Researcher: The target is an Imm33 domain-containing immunity protein from Clostridium sp., possibly one domain of it: MKKLKLKGEDIKPLLEWDGPSGCIATDKITVEGFKIGYMYREKPNPKYPDSGWRFFQGEESDEYIKDVKNSGIYDLNTICNYDPSIIPLLKSPYGVCYYRDKMGTFRGEKLK

The starting binder is a nanobody: EVQLVESGGGLVQAGGSLRLSCVASGITLEDRAMAWYRQPPGNERDWVATIFEDNIEYADSVKGRFTVSRDNAKNTLYLQMNSLEPEDTATYYCWDYFNQIWGQGTLVTVSS

Folding the sequences together gives this model.
Amino acid sequence: MKKLKLKGEDIKPLLEWDGPSGCIATDKITVEGFKIGYMYREKPNPKYPDSGWRFFQGEESDEYIKDVKNSGIYDLNTICNYDPSIIPLLKSPYGVCYYRDKMGTFRGEKLK
Amino acid sequence: EVQLVESGGGLVQAGGSLRLSCVASGITLEDRAMAWYRQPPGNERDWVATIFEDNIEYADSVKGRFTVSRDNAKNTLYLQMNSLEPEDTATYYCWDYFNQIWGQGTLVTVSS
Repeated sequence: MKKLKLKGEDIKPLLEWDGPSGCIATDKITVEGFKIGYMYREKPNPKYPDSGWRFFQGEESDEYIKDVKNSGIYDLNTICNYDPSIIPLLKSPYGVCYYRDKMGTFRGEKLK
Repeated sequence: EVQLVESGGGLVQAGGSLRLSCVASGITLEDRAMAWYRQPPGNERDWVATIFEDNIEYADSVKGRFTVSRDNAKNTLYLQMNSLEPEDTATYYCWDYFNQIWGQGTLVTVSS
């Protein structure tokens, strides 16, 4: 069982969300406690109540990402507790991504 | 410098219609993920609709009554509001997800 940085008692209700709220985040965020540096929204996986959101620290190698044991499935509100700066972006349409500029502000573009 | 300017707000009776405009400068709206939000008096901003490429999504509270469109030649985003209700009273804002820029807002008041 992974040892998450935030326990259930630490999670506050930061997000009001209608609809599927599942998302994926790498262990860099939830286990190691790094802020999100890259995020994108794809079409939801129909197998669970998926928002389509995927969150990364931003420097994960392809090999790290390919190993499913290095990621977990979470509620969006949980990930907002790790990094509240994502909240204004969560209603973005499918097919977009965000990365931080030199000032640390998320900037978006079409997902390739 | 990116700037978004909303207009077209005003006083209207319930059941009436209004068309809001959001004129952009410093960006080209065609490829942006854009949204309309509204802030009822004394409340937080609520998501209304998002447009990206050919995809438009609406909040449940406005589906069937509001229509988003874009005129790329005028670099302008529109919100056509029909069958207005007093609960639609709010300041309406356009939002650029990619740059995280708000417009200044335009007030819509719907009287009974």

How does it sit on the target?

Modeller: Every structure and outcome here comes from prediction, with nothing measured in a lab. Numbering runs sequentially along each chain, without an antibody scheme.

The binder's A33, T50, F52 and Y97 gather around target P93, in a loop, while framework W47 touches target K91. In CDR2, E53 pairs with target K110. CDR3 residues 98 to 100 hydrogen-bond along the target strand from F106 to G108, and the binder's W95 and Q100 rest against the target's helical P88 and L89.

Researcher: Binder F52 lies against target P93, V96 and K110. Would an F52W candidate outcompete the starting design?

Modeller: No, it is predicted to lose badly. Tryptophan reaches the same residues, but packing is lost between binder E53 and target K110, and between binder F98 and target Y98. The larger ring may displace its neighbours.

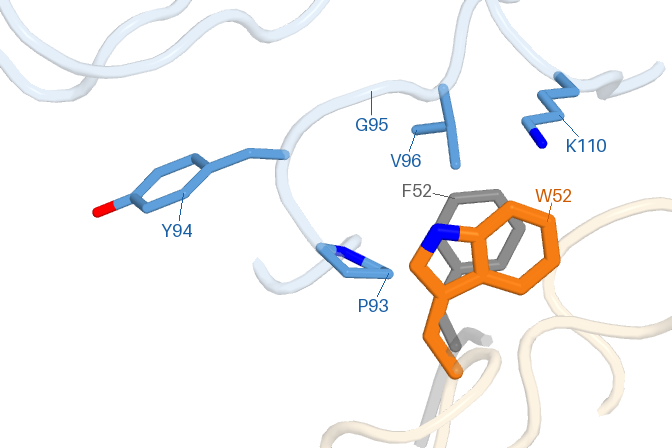
F52W, with the old side chain gray, the new one orange, and target residues including P93, V96 and K110 blue. Here and below, any dashes link polar atoms that lie close in one sampled model; the text follows the consensus of the predictions, so the two can differ.

Researcher: Binder F98 touches target V96, Y98, G108 and E109, with a backbone hydrogen bond to G108. Is binding lower or higher after F98Y together with F52D?

Modeller: Much lower in the prediction, with no reliable pose. A charge against target P93 and V96 could be costly, but either change might be responsible.

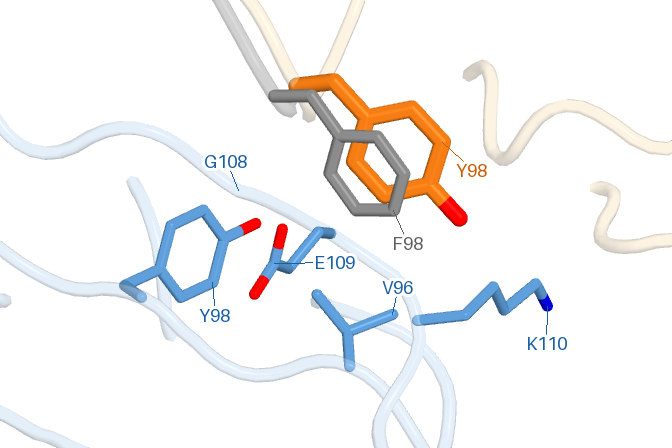
F98Y beside target V96, Y98, G108 and E109.

Researcher: Binder Q100 touches target L89 and hydrogen-bonds to the backbone of target F106. Is Q100F with F52T an upgrade?

Modeller: No, it is a large predicted downgrade, and the binder's placement becomes uncertain. Losing the ring at 52, the amide at 100, or both could explain it.

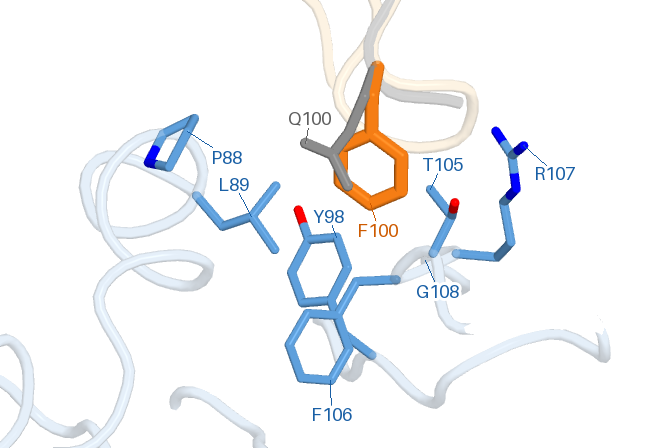
Q100F laid onto the working design's pose, near target L89 and F106.

Researcher: Binder Y97 lines target K91, S92 and P93 and hydrogen-bonds to the K91 backbone. Does Y97S bind more tightly or more loosely?

Modeller: Far more loosely, as modelled. No dependable pose emerges; serine is probably too small to cover that loop.

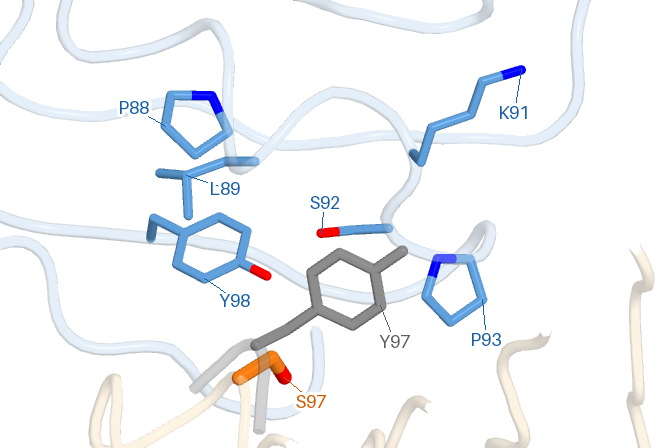
Y97S beside target K91, S92 and P93.

Researcher: F52L with F98N replaces both binder rings that touch target V96. Does that strengthen the hold?

Modeller: No, predicted binding gets much weaker, with no settled pose. Leucine stays hydrophobic while asparagine is polar, but both give up a flat packing face, so both are suspects.

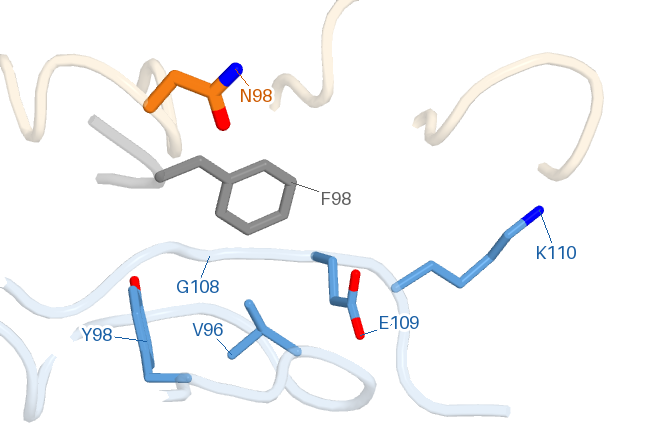
F98N beside target V96, Y98, G108 and E109.

Researcher: Binder E53 forms a salt bridge with target K110. What would you expect E53L to do to binding?

Modeller: I would expect it to weaken binding. Leucine only grazes the lysine, and the missing charge pair is the likely cost.

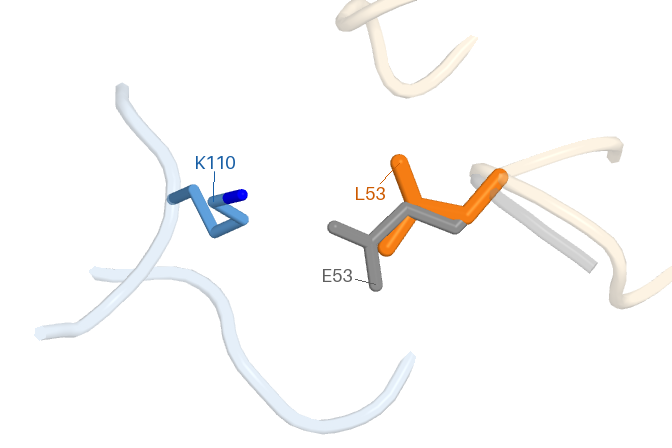
E53L beside target K110.

Researcher: Q100N shortens the side chain that meets target L89 and F106. Would this candidate outcompete the working design?

Modeller: No, it is predicted to lose by a wide margin, without a trustworthy pose. The amide remains, which suggests that glutamine's extra reach matters.

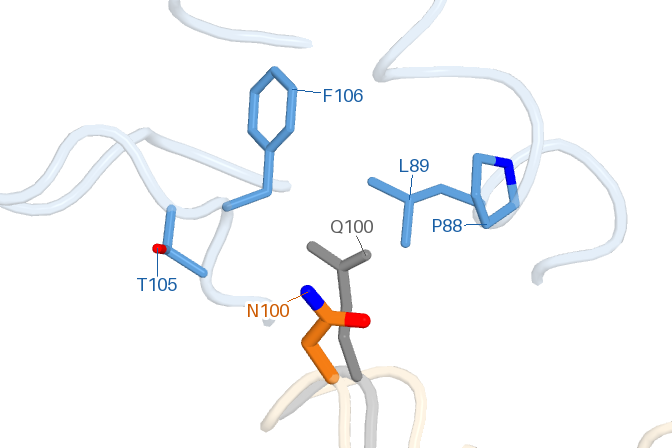
Q100N beside target P88, L89, T105 and F106.

Researcher: Binder T50 rests on target P93. Is binding lower or higher after T50R?

Modeller: Lower, by prediction. Arginine contacts target K91, S92 and P93 and hydrogen-bonds to the K91 backbone, but it also approaches target R41. Repulsion between the positive charges may outweigh the added contacts.

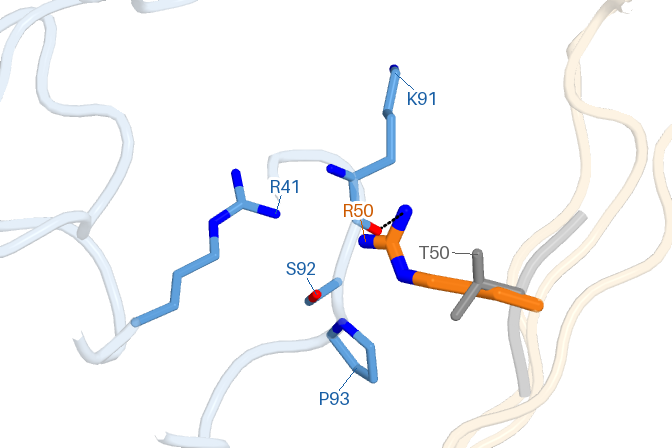
T50R beside target R41, K91, S92 and P93.

Researcher: Y97N with Q100R changes residues touching target K91 to P93, and target L89 and F106. Is that an upgrade?

Modeller: No, it is a steep computed downgrade, with no clear docking position. The lost ring and the added positive charge are both plausible causes.

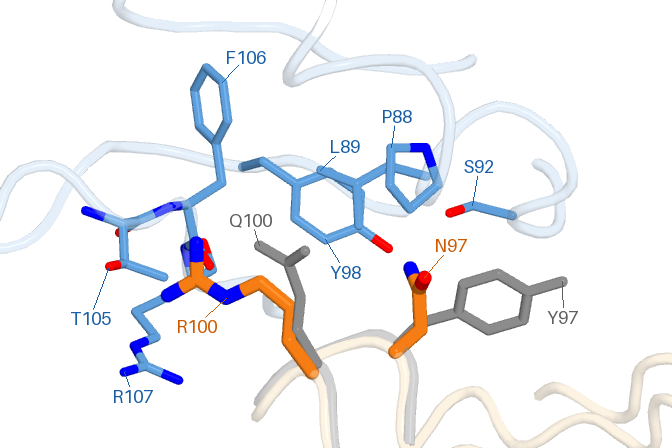
Y97N and Q100R laid onto the working design's pose, near target L89, S92 and F106.

Researcher: Y97W with F98R changes the neighbouring rings on the target's K91 loop and G108 strand. Is binding tighter or looser?

Modeller: It is predicted to be far looser, and the pose is unresolved. Tryptophan might crowd the loop, or arginine might suit the hydrophobic patch poorly.

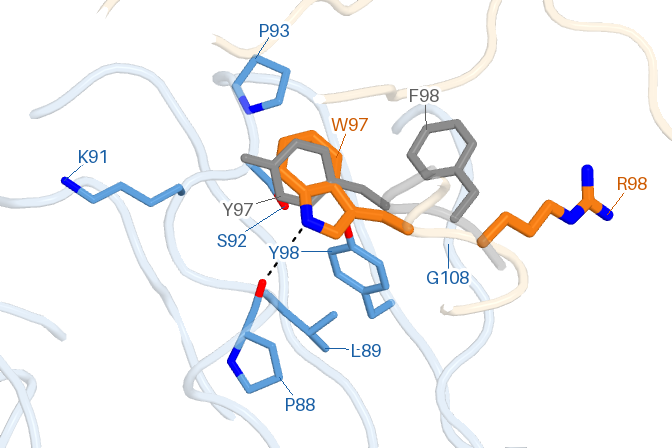
Y97W and F98R beside target K91, P93, Y98 and G108.

Researcher: E53M with F98R changes the partners of target K110 and of the patch around target V96. Does that strengthen the hold?

Modeller: No, modelled binding weakens sharply, leaving no credible pose. Methionine cannot form the salt bridge, and losing the ring at 98 probably adds to the cost.

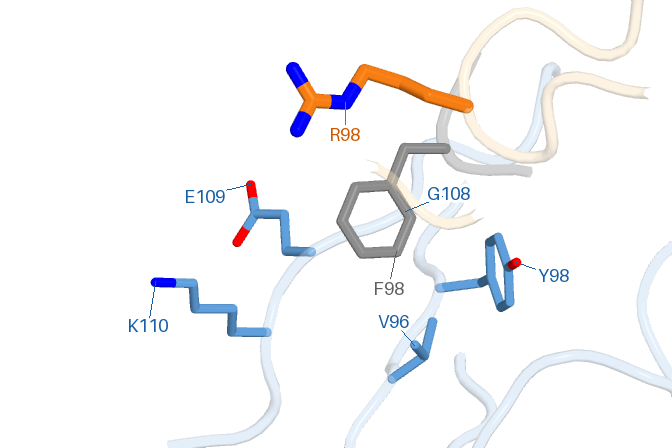
F98R beside target V96, Y98, E109 and K110.

Researcher: Binder E57, in CDR2, just brushes target Y94. What should E57L do, if anything?

Modeller: It is expected to weaken binding. Leucine makes no consistent contact with the target, and the contacts do not explain the loss.

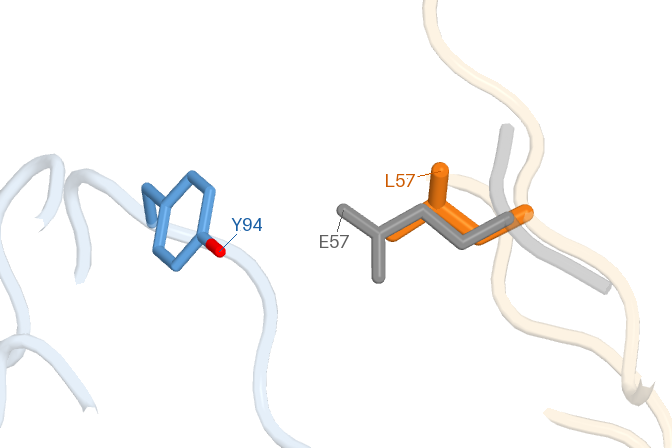
E57L beside target Y94.

Researcher: F52P with F98Y changes the two rings that share target V96. Would this candidate outcompete the working design?

Modeller: No, it is predicted to fall far behind, with its placement in doubt. Proline removes an aromatic face and may distort CDR2, though the tyrosine could also contribute.

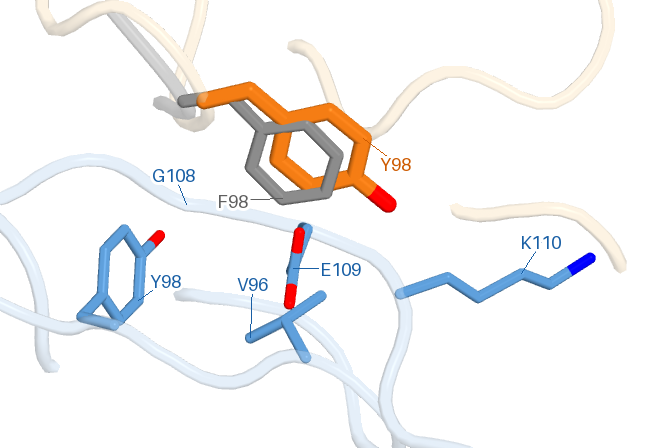
F98Y beside target V96, Y98, G108 and K110.

Researcher: At those same contacts, is binding lower or higher after F52Y with F98N?

Modeller: Much lower, as computed, with no reliable pose. Position 52 stays aromatic, which casts suspicion on asparagine, but the added hydroxyl is not cleared.

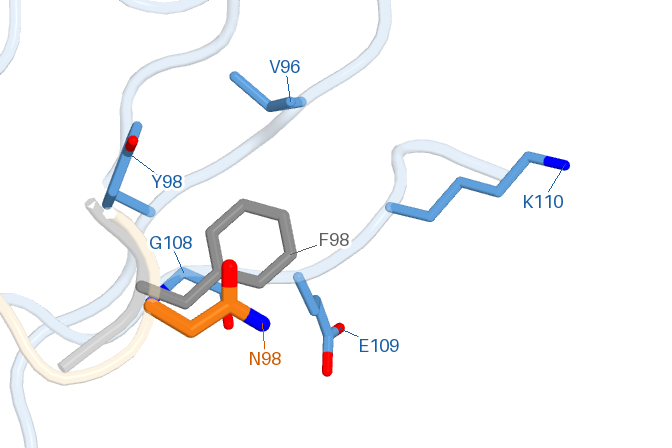
F98N laid onto the working design's pose, near target V96, Y98 and G108.

Researcher: F98T alone replaces the ring against target V96, Y98, G108 and E109. Is it an upgrade?

Modeller: No, it is a large predicted downgrade, and no convincing pose remains. Threonine could still offer the backbone hydrogen bond, so the ring's packing is probably what is missed.

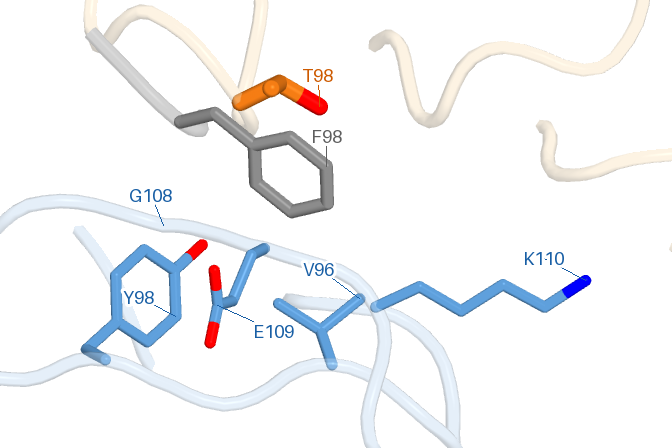
F98T beside target V96, Y98, G108 and E109.

Researcher: Y97A trims the side chain along target K91, S92 and P93 to a methyl group. Is binding tighter or looser?

Modeller: Far looser in the prediction, with no firm placement. As with serine, a small residue seems unable to replace the ring.

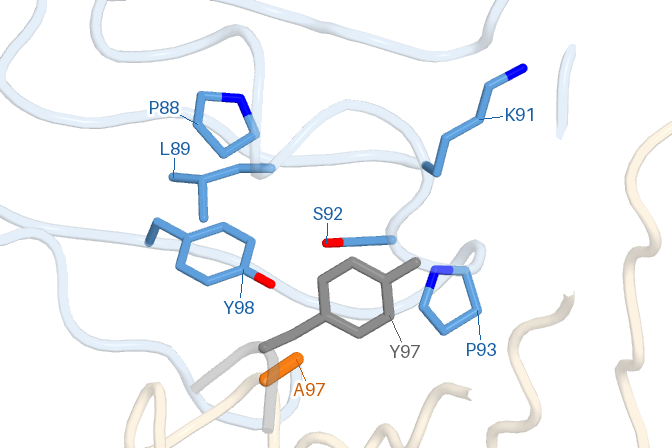
Y97A beside target K91, S92 and P93.

Researcher: T50I with Y97F changes two residues touching target P93, including the one hydrogen-bonded to target K91. Does that strengthen the hold?

Modeller: Yes, predicted binding strengthens, and both changes enter the working design. Binder I50 touches target K91 as well as P93. Binder F97 stays against target K91 and S92 but gives up the hydrogen bond and the P93 contact. A more hydrophobic fit around the loop may explain the gain, though neither change can be credited alone.

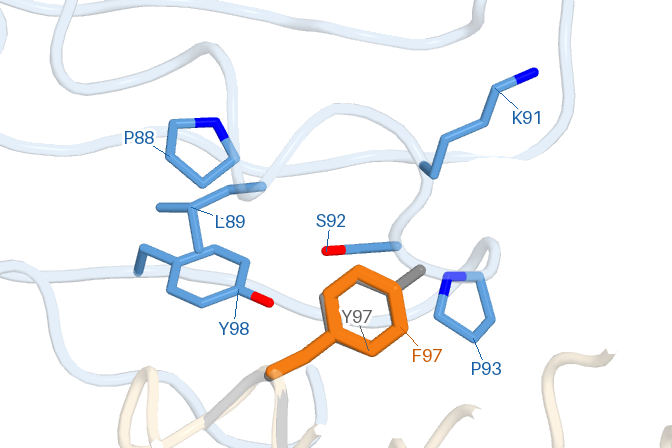
Y97F beside target K91, S92 and P93.

Researcher: Binder N99 hydrogen-bonds through its backbone to target R107. What would you expect from adding N99G?

Modeller: Binding is expected to strengthen relative to the working design, so this change is kept too. Glycine makes the same bond, so the contacts do not explain the gain. Its backbone freedom might ease the CDR3 turn.

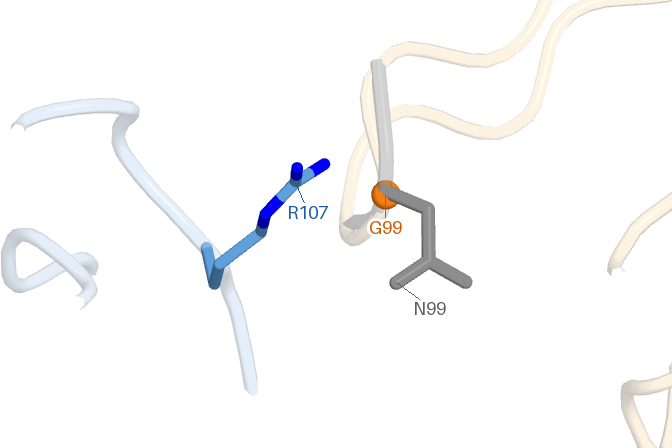
N99G beside target R107.

Researcher: Which design comes out best?

Modeller: The one carrying T50I, Y97F and N99G. It has a confidently modelled interface and is predicted to bind far better than the start: EVQLVESGGGLVQAGGSLRLSCVASGITLEDRAMAWYRQPPGNERDWVAIIFEDNIEYADSVKGRFTVSRDNAKNTLYLQMNSLEPEDTATYYCWDFFGQIWGQGTLVTVSS

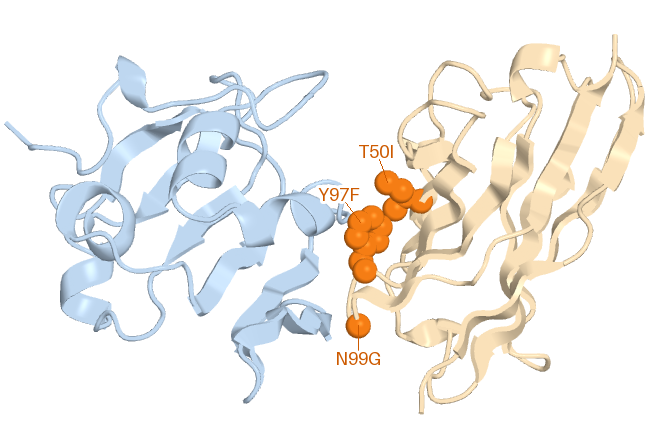
The final complex, with the target pale blue, the binder pale orange, and the changes T50I, Y97F and N99G marked by orange spheres.

Researcher: What does this target want from a binder?

Modeller: The predictions favor hydrophobic cover for the target's K91 to P93 loop, from binder I50 and F97 together, with A33 alongside. They favor phenylalanine at binder positions 52 and 98, both against target V96, and glutamate at 53 to pair with target K110. Along the target's F106 to G108 strand, they favor backbone hydrogen bonds from binder F98 and G99, and the full reach of glutamine at 100.

On the binder, they argue against small residues at 97, threonine at 98, tryptophan at 52, a shorter amide at 100, leucine at 53 or 57, and arginine at 50, close to target R41. The other replacements at 52, 53, 97, 98 and 100 fare poorly in pairs, so their individual effects remain uncertain.